Biochemist: The target is a GTP cyclohydrolase from Falsibacillus, possibly just one domain of it. The binder is a nanobody, numbered here straight along its chain. These are the two sequences.
Target: MLIVDLDFKHPNQEMEQIHEQHLKFLKKYYENKTFMTSGPKLSANGGIIVAGNISRARLEEILKEDPYYQNGFMEFRIIEFSSTLVSSDIGVFFQEEIV
Starting nanobody: QVQLVESGGGLVQAGGSLRLSCAASGALSKFQIMTWFRQAPGKEREFVAAVTKILGSTTYLPSVKGRFTISRDNAKNTVYLQMSSLKPEDTAVYYCGGLKFLWSRPEKDVDYWGQGTQVTVSS

Computed backbone of the complex, before any changes:
Amino acid sequence: MLIVDLDFKHPNQEMEQIHEQHLKFLKKYYENKTFMTSGPKLSANGGIIVAGNISRARLEEILKEDPYYQNGFMEFRIIEFSSTLVSSDIGVFFQEEIV
Amino acid sequence: QVQLVESGGGLVQAGGSLRLSCAASGALSKFQIMTWFRQAPGKEREFVAAVTKILGSTTYLPSVKGRFTISRDNAKNTVYLQMSSLKPEDTAVYYCGGLKFLWSRPEKDVDYWGQGTQVTVSS
Repeated sequence: MLIVDLDFKHPNQEMEQIHEQHLKFLKKYYENKTFMTSGPKLSANGGIIVAGNISRARLEEILKEDPYYQNGFMEFRIIEFSSTLVSSDIGVFFQEEIV
Repeated sequence: QVQLVESGGGLVQAGGSLRLSCAASGALSKFQIMTWFRQAPGKEREFVAAVTKILGSTTYLPSVKGRFTISRDNAKNTVYLQMSSLKPEDTAVYYCGGLKFLWSRPEKDVDYWGQGTQVTVSS
């Protein structure tokens, strides 16, 4: 499992001008299920993306496609973890379909 | 200038239904998140629901989940709140809100507010 910790510059007119390009980037990776969920942090600036079924290296390449990253409005760090404890009700979401 | 105007409030009996509308006078397409909040007399303004533009993802206050549905019609520049199974505790002034940045917090970082519409649920 991969957690992406996002840091944004304060919203400004330049970021507003590329919002639609950023949304198209997000939509692409939600449609192929690389991104599982995302949203703003509640207690700090920035956001979180939960990603799965992907290598860290490939996820870094994907995040660099983001127009916000390419224009210097966003930085990210990736936190990789092993799901050694999983709730019985959601365990199927943490296993590959074949496994 | 963007203005948000709520309508559809009124008096309804407990167990009844009501649909609120929020019309944007400007470009609704500029709002990445649309929200509904409510404020009962003597209470703080409370988040009710949000909907995102690009994915249509929705978030609800737990006490209204399953009873309320937020939706967005970009062609009509309008956001809706369909309320069903209404209870007296749902009585409040309901406010529409808009956020321009997708990564803003829907519960805290609303950029534009409407004037509100009264909903009264009688016992």
How does the starting design sit?

Structural biologist: Its third loop, CDR3, does most of the work. The binder's Trp103 nestles among the target's Leu6, Phe8, Leu26, Ser38, Gly39, Gly47 and Ile49, and hydrogen-bonds to His22. Nearby, the binder's Phe101 covers Pro11, Met15, His19 and Tyr68, Leu102 meets Leu23, Lys100 pairs with Glu16, and Arg105 lies along Pro40 and Leu42. From CDR2, Lys53 forms a salt bridge with the target's Glu20, while Ile54 and Leu55 lean on Leu23, Lys27 and Tyr30. All of this, structures and outcomes alike, is computed, not measured at the bench.

Biochemist: Take K53R/F101W/E107A first. Lys53 pairs with the target's Glu20, Phe101 covers four target residues, and Glu107, in CDR3, has no steady contact. What happens?

Structural biologist: The modelled interface improves, so all three swaps carry forward into the working design. Arg53 keeps the salt bridge with Glu20. Trp101 rests on the target's Phe8 and Met15 and gains a hydrogen bond to Tyr68, while Ala107 only grazes Val99. Ile54 lets go of Lys27. Tryptophan's larger, polar-edged ring probably suits this patch, but the swaps came together and none can claim the credit.

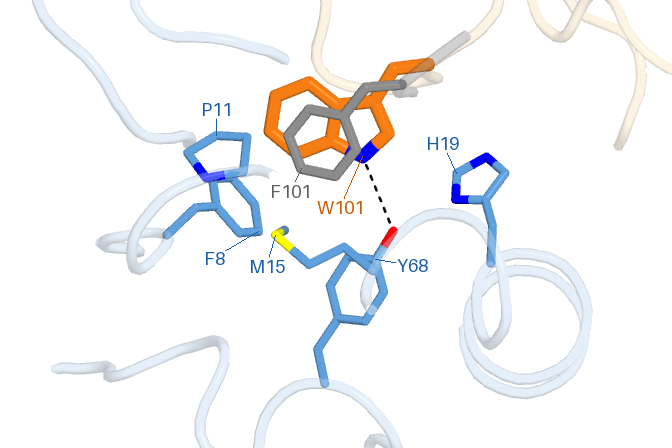
Close-up of F101W, with the old side chain in gray, the new one in orange and the target's Phe8, Pro11, Met15, His19 and Tyr68 in blue. Each close-up shows one of several predicted models, with close polar atoms joined by dashes; the text follows the consensus of the predictions, so the two can differ.

Biochemist: Next, L55Y on the working design. Leu55 is in CDR2, against the target's Tyr30.

Structural biologist: Here the modelled interface holds level, and Leu55 stays. Tyr55 keeps Tyr30, adds contact with Lys27 and hydrogen-bonds to that residue's backbone; Ile54 also regains Lys27. The added contacts bring no predicted gain, and the model doesn't show why.

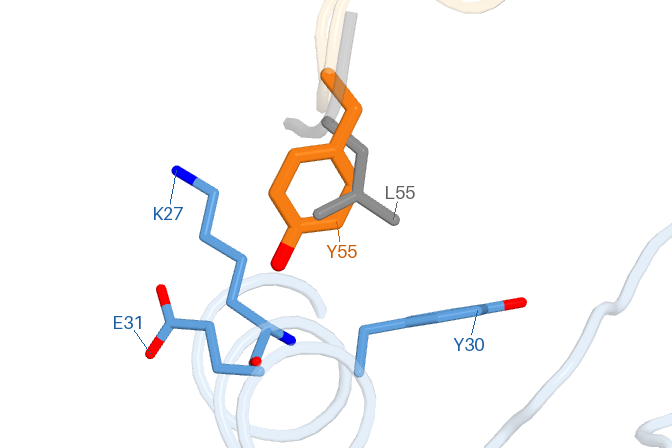
Close-up of L55Y beside the target's Lys27, Tyr30 and Glu31.

Biochemist: Then S104D. Ser104 is a small CDR3 residue that just brushes the target's Pro40.

Structural biologist: With aspartate there, the modelled interface deteriorates badly, and the working design is unchanged. The prediction no longer settles on a way of binding, so there are no new contacts to read. One inference is that a bulkier polar side chain is poorly tolerated where serine fits.

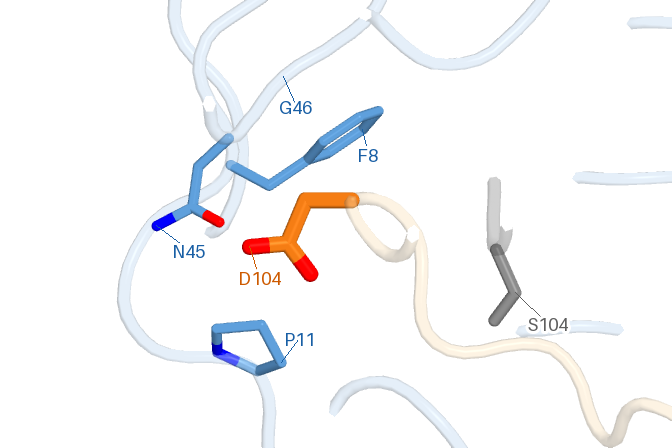
Close-up of S104D, laid onto the earlier design's pose, with the target's Phe8, Pro11, Asn45 and Gly46.

Biochemist: What about L55V, at the CDR2 position that touches the target's Tyr30?

Structural biologist: The modelled interface deteriorates badly, so Leu55 remains. Val55 has no steady contact with the target, although Trp101 now also leans on Tyr68. Valine is shorter than leucine and probably falls short of Tyr30.

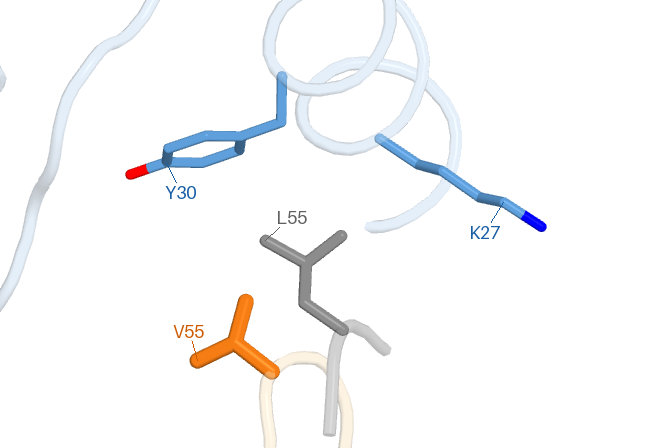
Close-up of L55V beside the target's Lys27 and Tyr30.

Biochemist: S104N puts a neutral side chain at the serine that brushes the target's Pro40. How does that compare with the working design?

Structural biologist: Again there is a steep drop: the modelled interface deteriorates badly and Ser104 stays. No dependable pose emerges. Since asparagine carries no charge, charge alone can't explain the trouble at 104; the extra polar bulk shared with aspartate is a likelier reason.

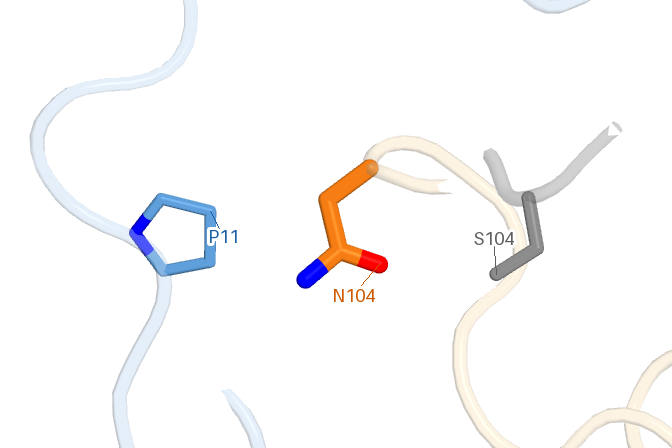
Close-up of S104N, laid onto the earlier design's pose, with the target's Pro11.

Biochemist: Now a triple, L55I/L102H/R105M. In the working design, Leu55 meets the target's Tyr30, Leu102 meets Leu23, and Arg105 lies on Pro40 and Leu42 with a hydrogen bond to the backbone of Leu42.

Structural biologist: Together they make the modelled interface deteriorate badly, and none is kept. Yet Ile55 still reaches Tyr30, His102 still meets Leu23, and Met105 still covers Pro40 and Leu42. The visible loss is the hydrogen bond to Leu42, which methionine's side chain can't replace. Whether that accounts for so large a fall is unclear, and the three can't be separated.

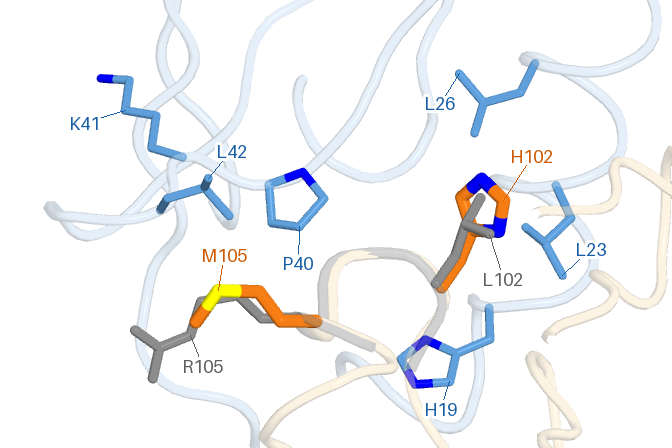
Close-up of R105M and L102H beside the target's His19, Leu23, Leu26, Pro40, Lys41 and Leu42.

Biochemist: W101Y swaps one aromatic for another. Trp101 sits on the target's Phe8 and Met15 and hydrogen-bonds to Tyr68.

Structural biologist: The modelled interface deteriorates, though less severely than with the triple, and Trp101 stays. Tyr101 touches Met15, His19 and Tyr68 but gives up Phe8 and the hydrogen bond. Trp103 also loses its packing against His22. Tyrosine's smaller ring probably fills this patch less well.

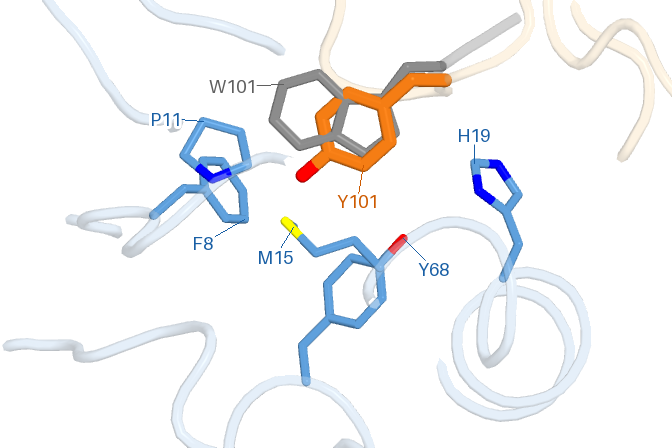
Close-up of W101Y beside the target's Phe8, Pro11, Met15, His19 and Tyr68.

Biochemist: R53K keeps the positive charge in CDR2. Arg53 is the partner of the target's Glu20.

Structural biologist: Even so, the modelled interface deteriorates, and arginine is retained. Lys53 makes no steady contact, so the salt bridge is gone. Lysine did hold Glu20 in the starting design, so it can make the pairing; the inference is that arginine, with its broader charged group, keeps it more reliably here.

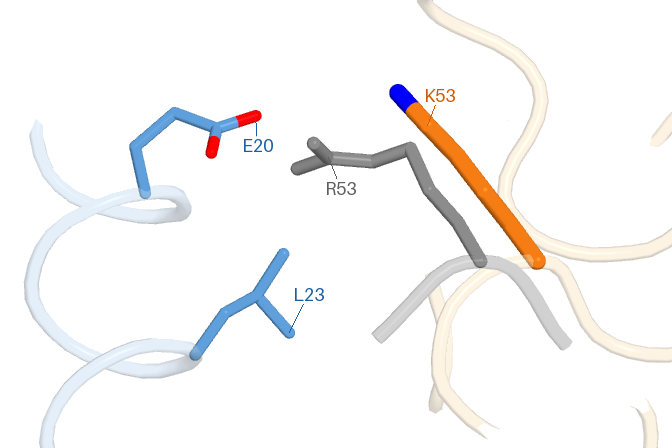
Close-up of R53K beside the target's Glu20 and Leu23.

Biochemist: Next is L55I/K100R/W101L. Leu55 touches the target's Tyr30, Lys100 pairs with Glu16, and Trp101 covers Phe8 and Met15 and bonds to Tyr68.

Structural biologist: That combination sends the modelled interface sharply down; it deteriorates badly, and the working design stands. The model finds no pose it can trust. K100R preserves the charge, whereas W101L removes an aromatic ring and its hydrogen bond, a plausible contributor. The trio doesn't show which swap is responsible.

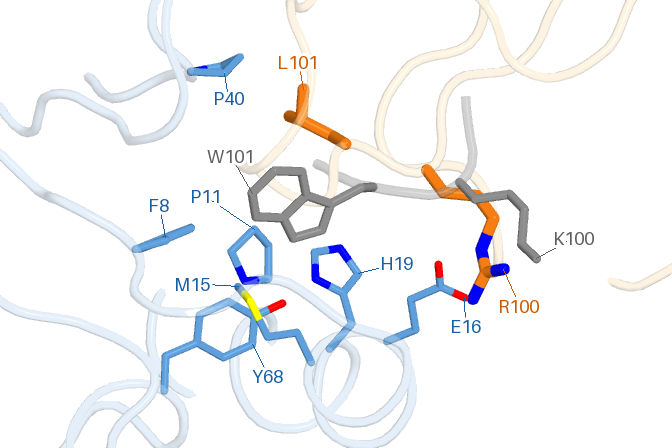
Close-up of W101L and K100R beside the target's Phe8, Pro11, Met15, Glu16, His19, Pro40 and Tyr68.

Biochemist: And L55F/K100E/L102T? The old residues are the ones facing the target's Tyr30, Glu16 and Leu23, in that order.

Structural biologist: The modelled interface deteriorates badly, and nothing carries over. No reliable pose remains. K100E would set a negative charge near the target's Glu16, and like charges repel, so that may contribute. The other two swaps were made alongside it, so their shares are unknown.

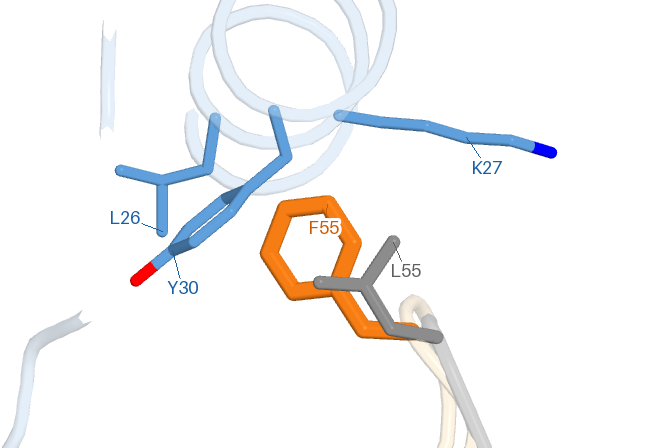
Close-up of L55F, laid onto the earlier design's pose, with the target's Leu26, Lys27 and Tyr30.

Biochemist: Moving to CDR1, Q32E. Gln32 lies against the target's His19.

Structural biologist: The modelled interface deteriorates badly, and Gln32 remains in the working design. Glutamate is almost the same size as glutamine but brings a negative charge. With no settled pose, though, the contacts don't explain the result.

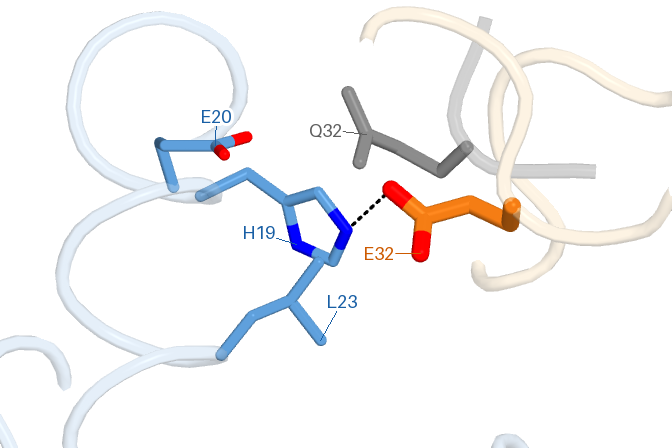
Close-up of Q32E beside the target's His19, Glu20 and Leu23.

Biochemist: Then R53N/T59S/A107Y. Arg53 holds the target's Glu20, Thr59 in CDR2 makes faint contact with Gln95 and Ile98, and Ala107 grazes Val99.

Structural biologist: The modelled interface deteriorates, and all three swaps are dropped. Asn53 and Ser59 have no steady contacts. Tyr107 finds Leu42, but Trp103 loses its packing against His22. Uncharged asparagine can't form the salt bridge with Glu20, a likely part of the cost, though the trio doesn't isolate it.

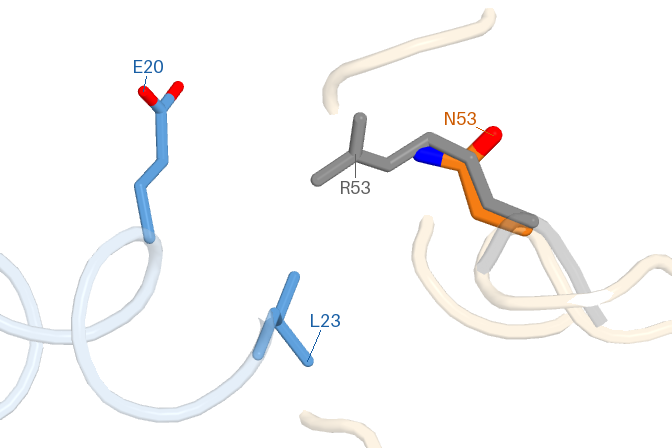
Close-up of R53N beside the target's Glu20 and Leu23.

Biochemist: Q32D brings an acid to CDR1 again, one carbon shorter than glutamate. Gln32 still rests on the target's His19.

Structural biologist: This time the modelled interface improves, and Asp32 joins the working design. It stays against His19 and adds a hydrogen bond to it. There are losses elsewhere: Lys100 releases Glu16, and Trp103 gives up packing against His22. As glutamate fared so differently, negative charge alone isn't the answer; the shorter side chain probably matters.

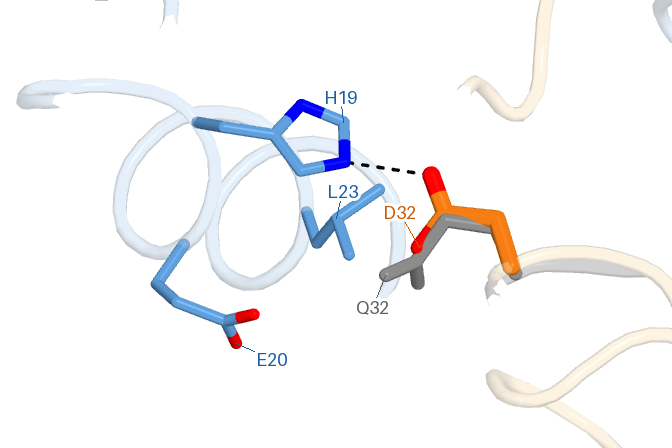
Close-up of Q32D beside the target's His19, Glu20 and Leu23.

Biochemist: On that updated working design, I54L. Ile54 is in CDR2, against the target's Leu23.

Structural biologist: No real change: the modelled interface stays level, and isoleucine is kept. Leu54 touches Leu23, Leu26 and Lys27. Both side chains are greasy and equal in size, which probably explains why they're interchangeable here.

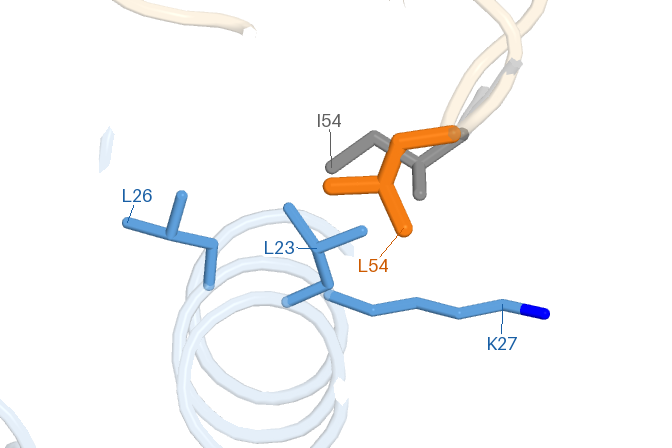
Close-up of I54L beside the target's Leu23, Leu26 and Lys27.

Biochemist: L102I is a similar exchange in CDR3, where Leu102 also meets the target's Leu23.

Structural biologist: The modelled interface is again about even, and Leu102 stays. Ile102 keeps the same contact with Leu23. Another greasy side chain of equal size seems to do the same job.

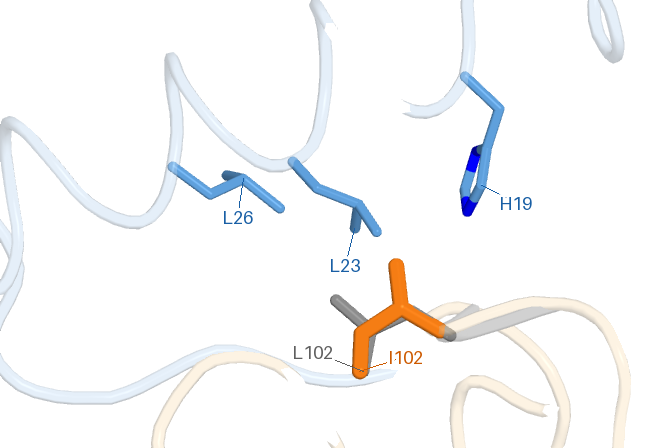
Close-up of L102I beside the target's His19, Leu23 and Leu26.

Biochemist: W101I/L102F/W103F changes three neighbors. Trp101 covers the target's Phe8 and Met15 and bonds to Tyr68, Leu102 meets Leu23, and Trp103 fills the large greasy site and hydrogen-bonds to His22.

Structural biologist: The modelled interface deteriorates badly, and the working design is untouched. The prediction yields no firm pose. Both tryptophans become smaller side chains that can't hydrogen-bond, which probably hurts, but the individual effects stay tangled.

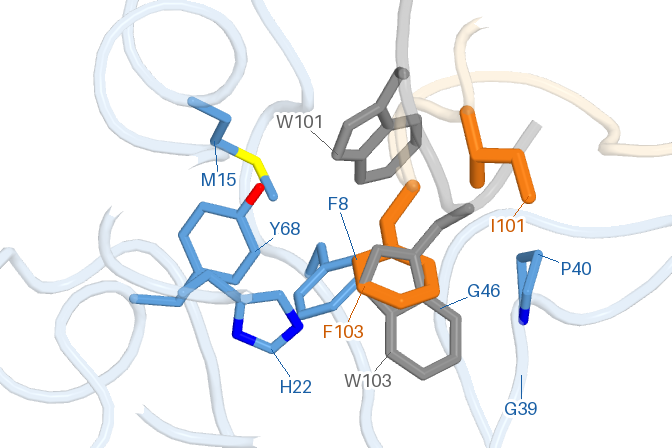
Close-up of W103F and W101I beside the target's Phe8, Met15, His22, Gly39, Pro40, Gly46 and Tyr68.

Biochemist: D32Q/R53M/K108F spans all three loops. Asp32 bonds to the target's His19, Arg53 pairs with Glu20, and Lys108 makes slight contact with Leu42.

Structural biologist: A large drop: the modelled interface deteriorates badly, and none of the swaps is adopted. The pose is lost. D32Q only restores a residue that an earlier working design tolerated, so it's unlikely to be the whole cause. R53M removes the charge that pairs with Glu20, a plausible factor, but K108F is mixed in.

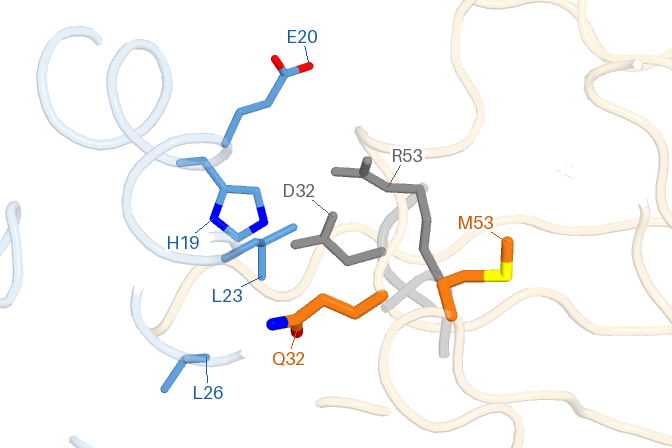
Close-up of D32Q and R53M beside the target's His19, Glu20, Leu23 and Leu26.

Biochemist: And D32H/W103Y/S104K? Asp32 touches the target's His19, Trp103 fills the greasy site beside His22, and Ser104 skims Pro40.

Structural biologist: The modelled interface deteriorates badly, leaving the working design as it was. No trustworthy pose appears. Tyrosine is smaller than tryptophan, and lysine is far bulkier than serine, so either could contribute. The trio can't tell them apart.

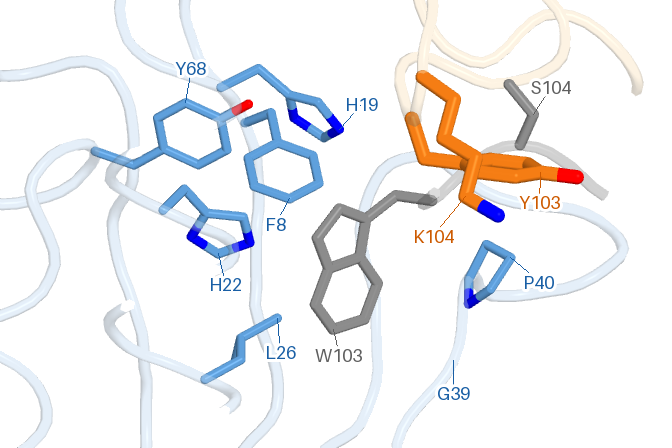
Close-up of W103Y and S104K beside the target's Phe8, His19, His22, Leu26, Gly39, Pro40 and Tyr68.

Biochemist: I54P puts a proline in CDR2, where Ile54 rests on the target's Leu23.

Structural biologist: The modelled interface neither gains nor loses noticeably, and Ile54 is retained. Pro54 touches Leu23 and Lys27, Arg53 adds Leu23, and Leu55 adds Lys27. Against that, Trp103 loses Leu26 and Ile49. The gains and losses may offset each other.

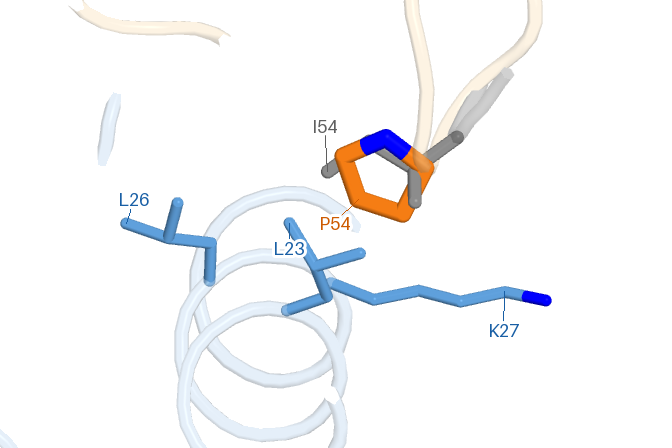
Close-up of I54P beside the target's Leu23, Leu26 and Lys27.

Biochemist: That completes the series. Which design stands at the end?

Structural biologist: The one carrying Q32D, K53R, F101W and E107A. Its modelled interface is far better than the starting one, and its predicted pose is confident.
Final nanobody: QVQLVESGGGLVQAGGSLRLSCAASGALSKFDIMTWFRQAPGKEREFVAAVTRILGSTTYLPSVKGRFTISRDNAKNTVYLQMSSLKPEDTAVYYCGGLKWLWSRPAKDVDYWGQGTQVTVSS

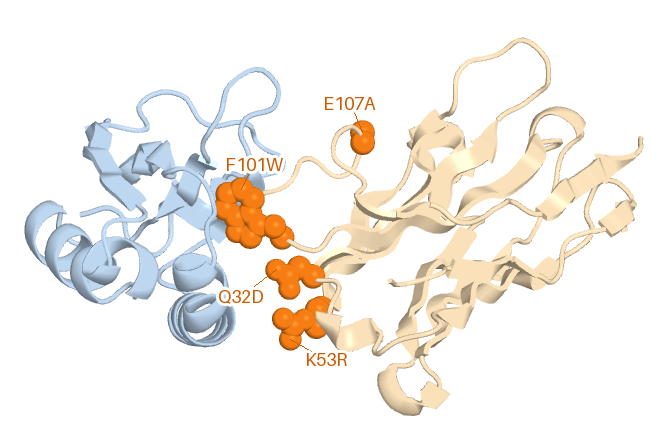
The whole final complex, with the target in pale blue, the binder in pale orange and the side chains that differ from the start as orange spheres.

Biochemist: So what does this target want from a binder?

Structural biologist: The predictions favor greasy and aromatic side chains from CDR3, framed by a few well-placed polar contacts. Trp103 is the centerpiece, filling the site lined by the target's Leu6, Phe8, Leu26 and Ile49. Its replacements were tried only in combinations, so keeping it is prudent, not proven. At 101, tryptophan is favored over tyrosine, with Phe8, Met15 and Tyr68 as its partners.

Biochemist: And the other positions?

Structural biologist: At 53, arginine is favored for the target's Glu20, and lysine is a weaker substitute. At 32, a short acid suits His19, while the longer glutamate is strongly disfavored. Position 102 accepts leucine or isoleucine against Leu23, and 54 accepts isoleucine, leucine or proline. At 55, leucine and tyrosine both reach Tyr30, but valine doesn't. Arg105 is worth keeping on Pro40 and Leu42, though its replacement was never tested alone.

Biochemist: What should be avoided?

Structural biologist: Aspartate or asparagine in place of Ser104, above all. Lys100's salt bridge with Glu16 seems dispensable, since the final design lacks it, but a negative charge there looks risky. The benefit of E107A remains unknown because it was never separated from its companions. And extra contacts alone are a poor guide: L55Y gained several without any predicted improvement.